# Designing a minibinder against YbgF

The target is YbgF, a Tol-Pal system protein from Hyphomicrobiales, and the sequence used here may be a single domain of it.

Target sequence: MGPQVAALPSSGAPKDLFDLGSGQIQRQDYVAAEQTFRQFLTTYPSDRLVPEATYFLGESLFQRRDYKDAAENFLQVSTKYPNAPRAPEALLRLGQSLAALNEREAACATLGEVDRKYPRASSTVRQAVEREQKRAGC

Starting binder sequence: SRRRRLRLFRRFTKLYAGDDEVEDFERLARSDDGDDAEVILRFARQITDPRAAELFFRFFALFFEDDQ

Computed backbone of the complex, before any changes:
Amino acid sequence: MGPQVAALPSSGAPKDLFDLGSGQIQRQDYVAAEQTFRQFLTTYPSDRLVPEATYFLGESLFQRRDYKDAAENFLQVSTKYPNAPRAPEALLRLGQSLAALNEREAACATLGEVDRKYPRASSTVRQAVEREQKRAGC
Amino acid sequence: SRRRRLRLFRRFTKLYAGDDEVEDFERLARSDDGDDAEVILRFARQITDPRAAELFFRFFALFFEDDQ
């Protein structure tokens, strides 16, 4: 009985690969998580989990300090999937990514959109927006 | 201000497309023709990289295309 590593994409397919990536996020393996979610998006581009996979790819890139590529992914969630459960967090992370890229005006404008677009976002998100606005000098 | 908004979008585009045309920026920034959305979209005509253009229009939509 040989190793069946390649069977993950072929068995229980989109959910199994997504759950692998989620586990990698949970143990803070952002290198592996980035690769797993890129594979998910390439292999299953129309799956119902695509918005969540796009967000976690962004988060993996963000945690690796790849703010330019993280911003691309968070922008995609915020504009292509504005009703996804993580859309408010994606918009916050976009603002944070822009701030890390030294784009203060864009970061401030983006962070202001979180409150406008998602007035019922969680208190955790709202507090983070306020903190990031203060830190950036908005 | 129109200049401030136009600068914001120019800087965003530079993250993904590199250099841009300064002369077009100054002419558009001083323009009082049309609204800010129209002027910003006229700036976008210079973007030749398809990926940068896509990201520009997503960023533009974030501020100018409200979803009801």
């Amino acid at each position: 009985m040989g190793p069946q590593v390649a069977a993950l994409p072929s068995s229980g397919a989109p959910k199994d690969l997504f759950d692998l990536g989620s586990g990698q996020i949970q143990r803070q393996d952002y290198v592996a998580a980035e690769q797993t979610f890129r594979q998910f998006l390439t292999t299953y581009p129309s799956d119902r989990l695509v918005p969540e996979a796009t967000y976690f790819l962004g988060e993996s890139l963000f945690q690796r300090r790849d703010y330019k590529d993280a911003a691309e992914n968070f922008l995609q969630v915020s504009t292509k999937y504005p009703n996804a459960p993580r859309a408010p967090e994606a918009l916050l992370r976009l603002g944070q990514s822009l701030a890390a890229l030294n784009e203060r005006e864009a970061a401030c404008a983006t962070l202001g959109e979180v409150d406008r677009k998602y007035p019922r976002a969680s208190s955790t998100v709202r507090q983070a927006v306020e903190r990031e606005q203060k830190r950036a000098g908005c | 201000s129109r200049r401030r908004r136009l600068r914001l979008f120019r800087r965003f585009t530079k993250l993904y497309a590199g250099d841009d045309e300064v002369e077009d920026f100054e002419r558009l920034a001083r323009s009082d023709d049309g609204d800010d959305a129209e002027v910003i979209l006229r700036f976008a005509r210079q973007i030749t990289d398809p990926r940068a253009a896509e990201l520009f229009f997503r960023f533009f939509a974030l501020f100018f295309e409200d979803d009801q």

The site is mostly helical. Target residues L75, L91, L94, L98, A106 and A109 offer nonpolar surface, among polar and charged residues such as K68, E72, T79, K80, E103, E105 and R116. The 68-residue minibinder meets it mainly with helices 1 and 4.

All structures and binding effects described here are computed, not measured. Each round makes swaps in the parent sequence, the best binder so far, and is compared with it. Only an improvement replaces the parent.

## Contacts along the target's K68 to K80 stretch

Binder L15, in helix 1, rests against target E103 and hydrogen-bonds through its backbone to K68. Binder R58, in helix 4, lies against target L75, T79 and K80 and hydrogen-bonds to T79. What does L15R/R58K do?

Predicted binding is much weaker, and no reliable pose emerges. An arginine at 15 may be repelled by target K68, and lysine may not reproduce R58's hydrogen bond, but the effects cannot be separated.

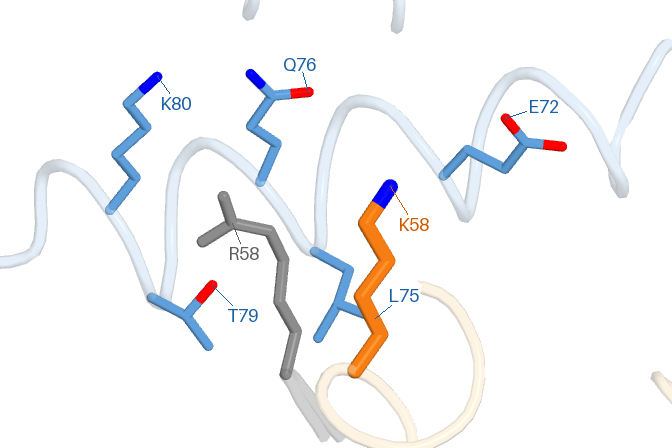
R58K overlaid on the parent's pose near target L75, T79 and K80, with the old side chain gray, the new one orange and target residues blue. Throughout, dashed lines are the polar contacts of just the one model drawn; the text follows the consensus of the predictions, so the two can differ.

Binder Y16, in helix 1, leans on target K68 and E72 and hydrogen-bonds to the K68 backbone. What if Y16L accompanies R58K, again replacing the arginine at target T79?

The variant is predicted to bind far worse. L16 only grazes target K68, while K58 hydrogen-bonds to Q76 instead of T79. Leucine lacks tyrosine's reach and hydroxyl, so both original anchors are probably disturbed.

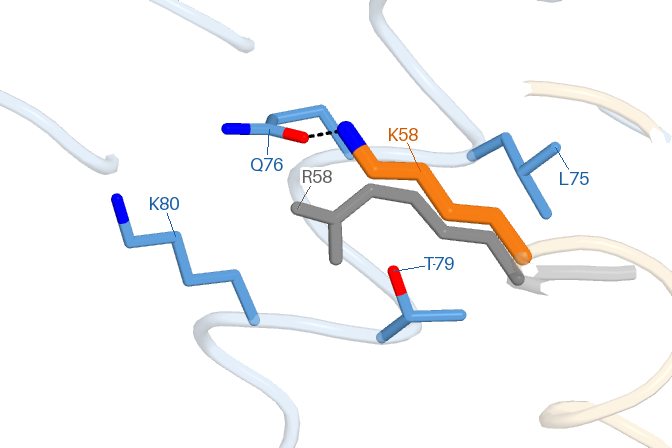
R58K beside target L75, Q76, T79 and K80.

In helix 4, binder F59 covers target L75 and L98, and binder L62 sits against target T79, L91 and K117. How does F59M/L62D fare?

It is predicted to be severely damaging, and the binder cannot be placed with confidence. Burying aspartate's charge near a target leucine is a plausible cause, though losing the aromatic ring at 59 may contribute.

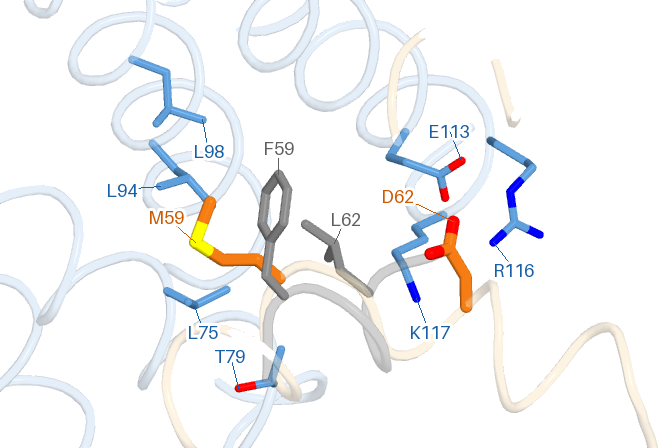
F59M/L62D overlaid on the parent's pose near target L75, T79, L98 and K117.

Binder L55, also in helix 4, touches target E72, one turn away from R58 and its bond to target T79. What follows from L55K/R58Y?

Predicted binding is far weaker. K55 forms a salt bridge with target E72, but binder R51 loses its own bridge to that residue, so the ion pair seems merely to change hands. Y58 contacts target L75 and Q76 without the T79 bond.

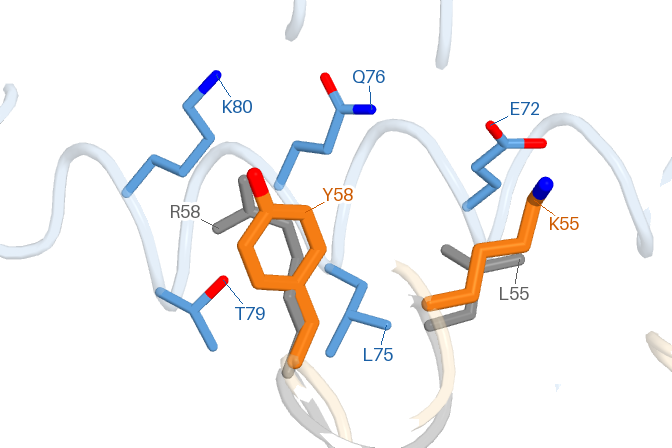
L55K/R58Y beside target E72, L75, Q76 and T79.

## The two ends of the site

Binder R7, in helix 1, pairs with target E105, and binder F63, in helix 4, lies across target A109, T110 and E113. What is the effect of R7G/F63H?

The model predicts much worse binding and offers no dependable pose. Glycine removes a salt bridge and tends to loosen helices, while histidine is a more polar cover for target A109. Either could be responsible.

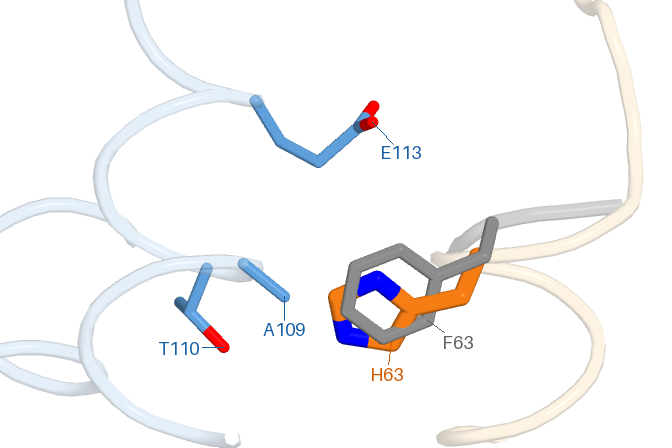
F63H with target A109, T110 and E113.

Consider again binder L55, on target E72, and binder F63, on target A109, T110 and E113. How does the interface respond to L55Q/F63K?

The pair is predicted to be highly damaging, leaving the binding mode uncertain. Lysine could in principle pair with target E113, but both swaps replace nonpolar side chains with polar ones, which probably sacrifices packing.

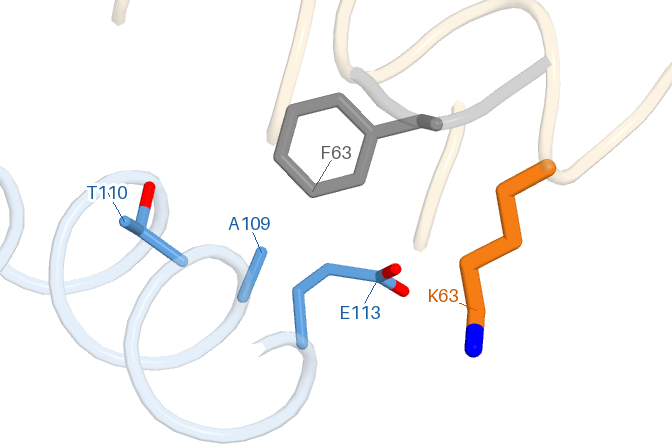
F63K overlaid on the parent's pose near target A109, T110 and E113.

Binder Y16 and L55 both touch target E72, and Y16 also bonds to the target's K68 backbone. Where does Y16E/L55N lead?

It leads to far weaker predicted binding, with no trustworthy arrangement of the complex. Glutamate at 16 would bring a negative charge near target E72, and asparagine is short, polar and poorly suited to a helix.

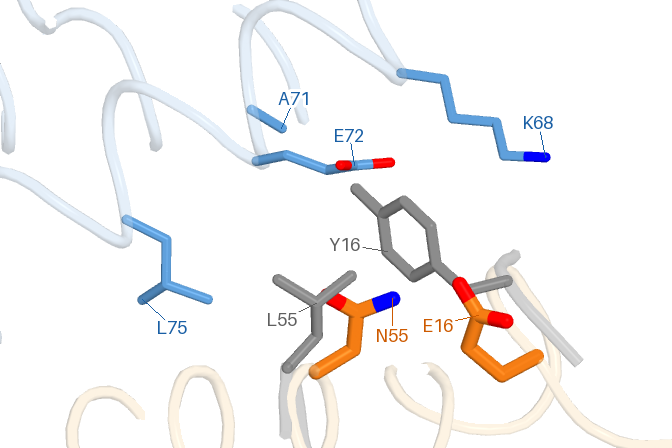
Y16E/L55N overlaid on the parent's pose near target K68, A71, E72 and L75.

At those same positions, facing target K68 and E72, what happens with Y16F/L55M?

This variant, too, is predicted to bind much worse. M55 contacts target E72 and L75. F16 still touches target K68 but loses both the hydrogen bond and the E72 contact, suggesting that tyrosine's hydroxyl matters.

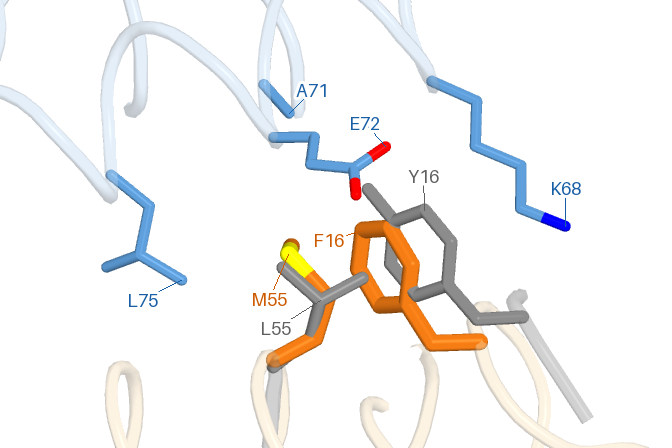
Y16F/L55M beside target K68, A71, E72 and L75.

## The charged rim and its nonpolar neighbors

Binder L8, in helix 1, nestles against target E105 and A106, and binder D66, in a loop, forms a salt bridge with target R116. What does L8A/D66E change?

The swaps are predicted to be tolerated, with no clear gain, so the starting sequence remains the parent. A8 keeps the same partners, while E66 makes no lasting target contact. The R116 bridge appears dispensable, perhaps because exposed ion pairs compete with water.

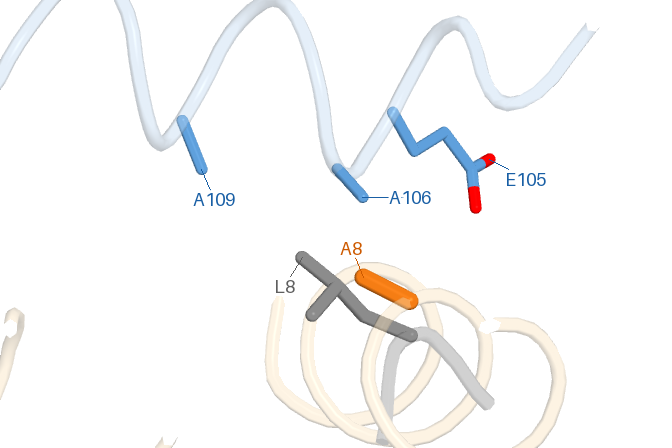
L8A with target E105, A106 and A109.

Binder R11, in helix 1, forms a salt bridge with target E103, while R58 spans target L75, T79 and K80. How does R11H/R58Q compare?

Predicted binding is weaker. H11 hydrogen-bonds to target E103 and E105, but Q58 retains only L75. The missing hold on T79 may cost more than is saved by removing a positive charge near target K80.

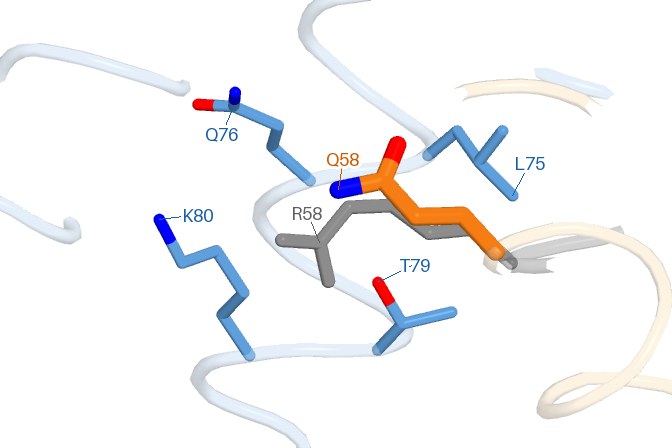
R58Q beside target L75, Q76, T79 and K80.

With binder F59 on target L75 and L98, and binder D66 paired with target R116, what comes of F59I/D66N?

A large loss of binding is predicted. I59 scarcely reaches target L75, and N66 only brushes R116 and K117. Since the R116 bridge was expendable earlier, the likelier cause is isoleucine failing to fill phenylalanine's space.

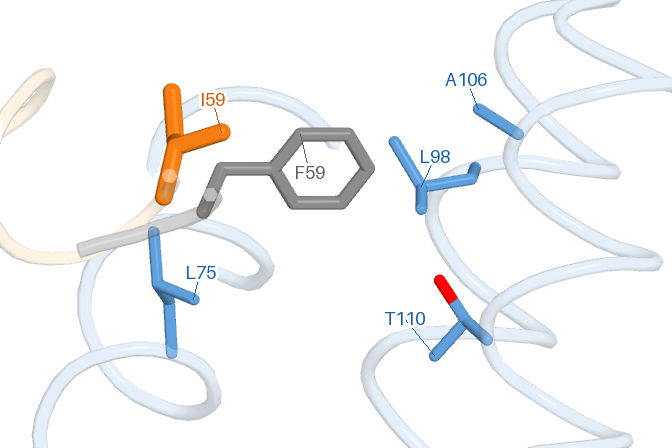
F59I with target L75, L98, A106 and T110.

What about R11A/L55M, which replaces the binder's arginine at target E103 and its leucine at target E72?

Predicted binding is essentially unchanged, and neither swap is kept. A11 makes little contact with target E103, so that bridge also looks optional. M55 again touches target E72 and L75. Its acceptance here points to Y16F as the main liability in Y16F/L55M.

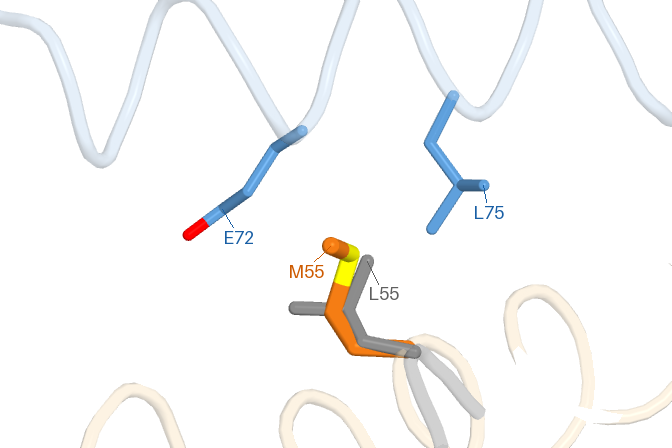
L55M beside target E72 and L75.

Binder L15 sits between target K68 and E103, and binder D66 faces target R116. What is the result of L15N/D66W?

The combination is predicted to be very damaging, and no convincing pose is found. As with L15R, a polar residue replaces leucine close to target L98 and L101, hinting that this position needs a nonpolar side chain. The bulky tryptophan could also interfere.

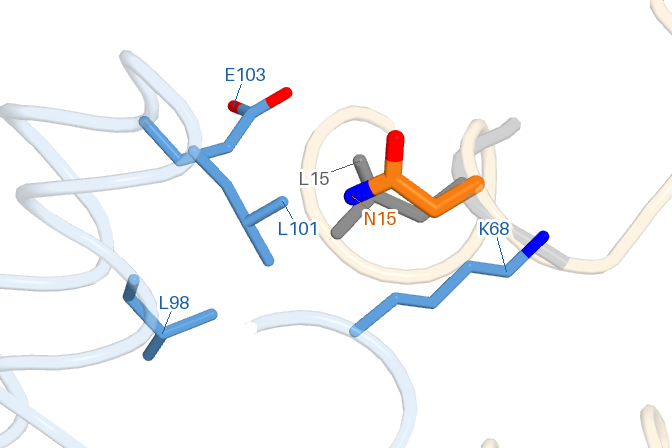
L15N with target K68, L98, L101 and E103.

## The helix faces and the scaffold behind them

Binder R58 hydrogen-bonds to target T79, and binder L62 contacts target T79, L91 and K117. How does R58L/L62I perform?

It is predicted to bind worse. L58 lies against target L75, Q76 and T79 but offers no side-chain hydrogen bond, and I62 touches L75 and T79 while leaving L91. A new salt bridge from binder E54 to target K80 apparently does not compensate.

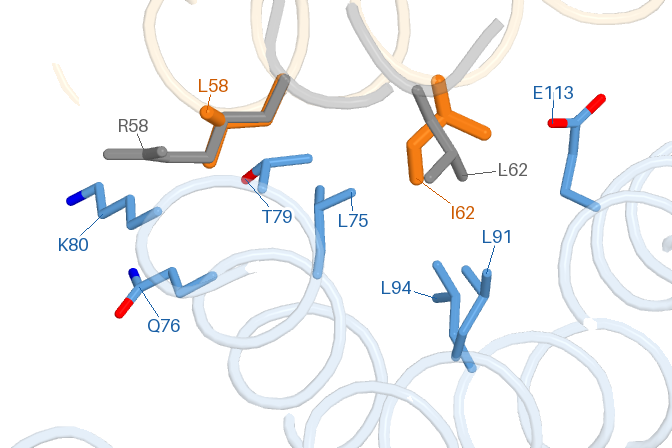
R58L/L62I beside target L75, T79, K80 and L91.

Binder L8 rests on target E105 and A106, whereas binder A61, in helix 4, has no consistent target contact. What does L8I/A61Q do?

Predicted binding is stronger, and this variant becomes the parent sequence. I8 keeps leucine's partners, while Q61 reaches target T79 and hydrogen-bonds to its backbone. Binder F12 shifts from target L98 to A106, and F59 also leaves L98. The added glutamine contact is a plausible source of the gain, though neither swap is tested alone.

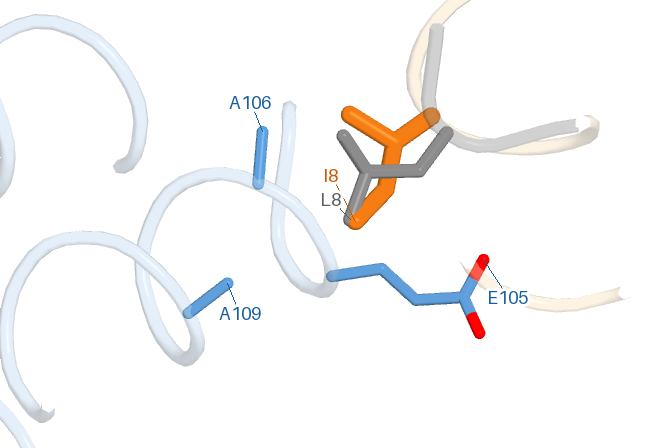
L8I with target E105, A106 and A109.

In this parent, binder F12 in helix 1 contacts target A106, and binder L55 still touches target E72. What is the effect of F12L/L55I?

The pair is predicted to be advantageous and is carried into the parent sequence. L12 only skims target L98, and I55 stays on E72. Nearby, binder F59 now engages target L94 and L98, and binder L62 gains E113. A smaller residue at 12 may let helix 4 settle more closely, although I55 could share the credit.

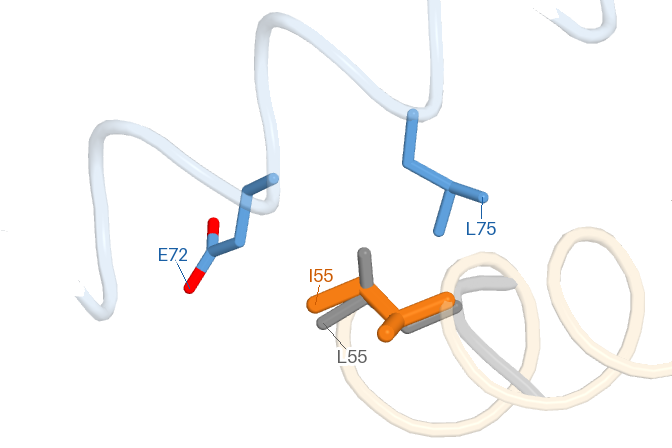
L55I beside target E72 and L75.

Binder D36 and I40 lie in helix 3, and neither makes sustained contact with the target. What happens with D36P/I40G?

Predicted binding is weaker, so the parent stands. The new residues also stay clear of the target, and binder L62 loses E113. The contacts explain little, but proline and glycine can destabilize a helix, and removing isoleucine may loosen the binder's fold.

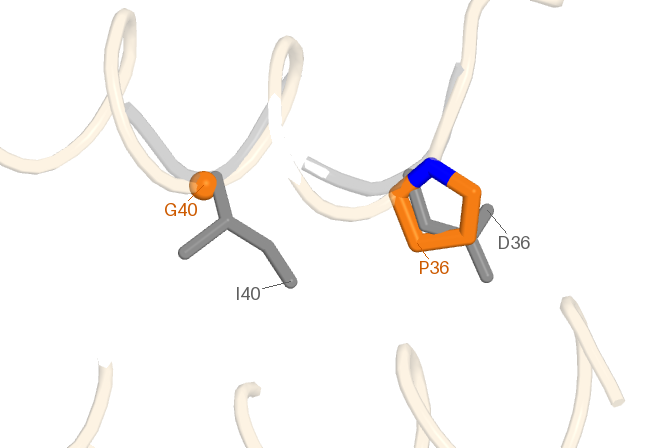
D36P/I40G, with no target residue close enough to be drawn.

## What the target asks of a binder

The best design overall carries L8I/F12L/L55I/A61Q. It is predicted to bind better than the start, with a confidently modelled interface.

Final binder sequence: SRRRRLRIFRRLTKLYAGDDEVEDFERLARSDDGDDAEVILRFARQITDPRAAEIFFRFFQLFFEDDQ

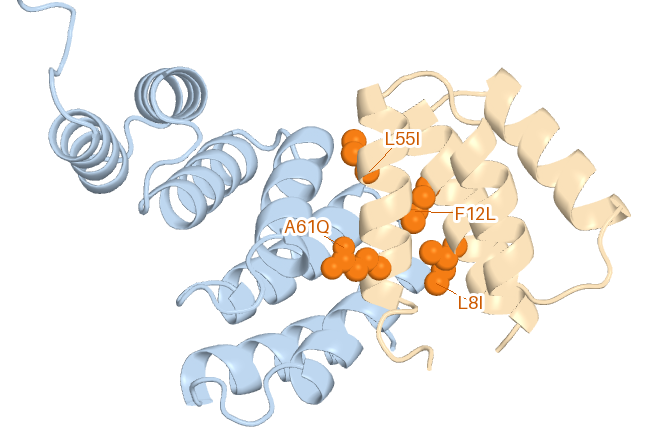
The whole final complex, with the target pale blue, the binder pale orange and side chains that differ from the start as orange spheres.

Because the swaps come in pairs, the preferences of single positions are inferences. The predictions favor a nonpolar core on helix 4, with binder F59 over target L75, L94 and L98, binder L62 against target L91, and binder F63 on target A109. They also favor leucine at binder position 15 and nonpolar side chains at 8, 12 and 55, where the best combination is isoleucine, leucine and isoleucine.

Around that core, the predictions favor binder Y16 bonding to the target's K68 backbone, and binder R58 and Q61 engaging target T79. Every variant that replaces Y16 or R58 is predicted to bind worse. The best design also keeps salt bridges from binder R7 to target E105 and from binder R51 to target D69 and E72, while those from binder positions 11 and 66 appear optional.

The predictions argue against polar or charged residues at binder positions 15, 55, 62 and 63, against giving up the ring at 59, and against proline and glycine in the supporting helix, even away from the target.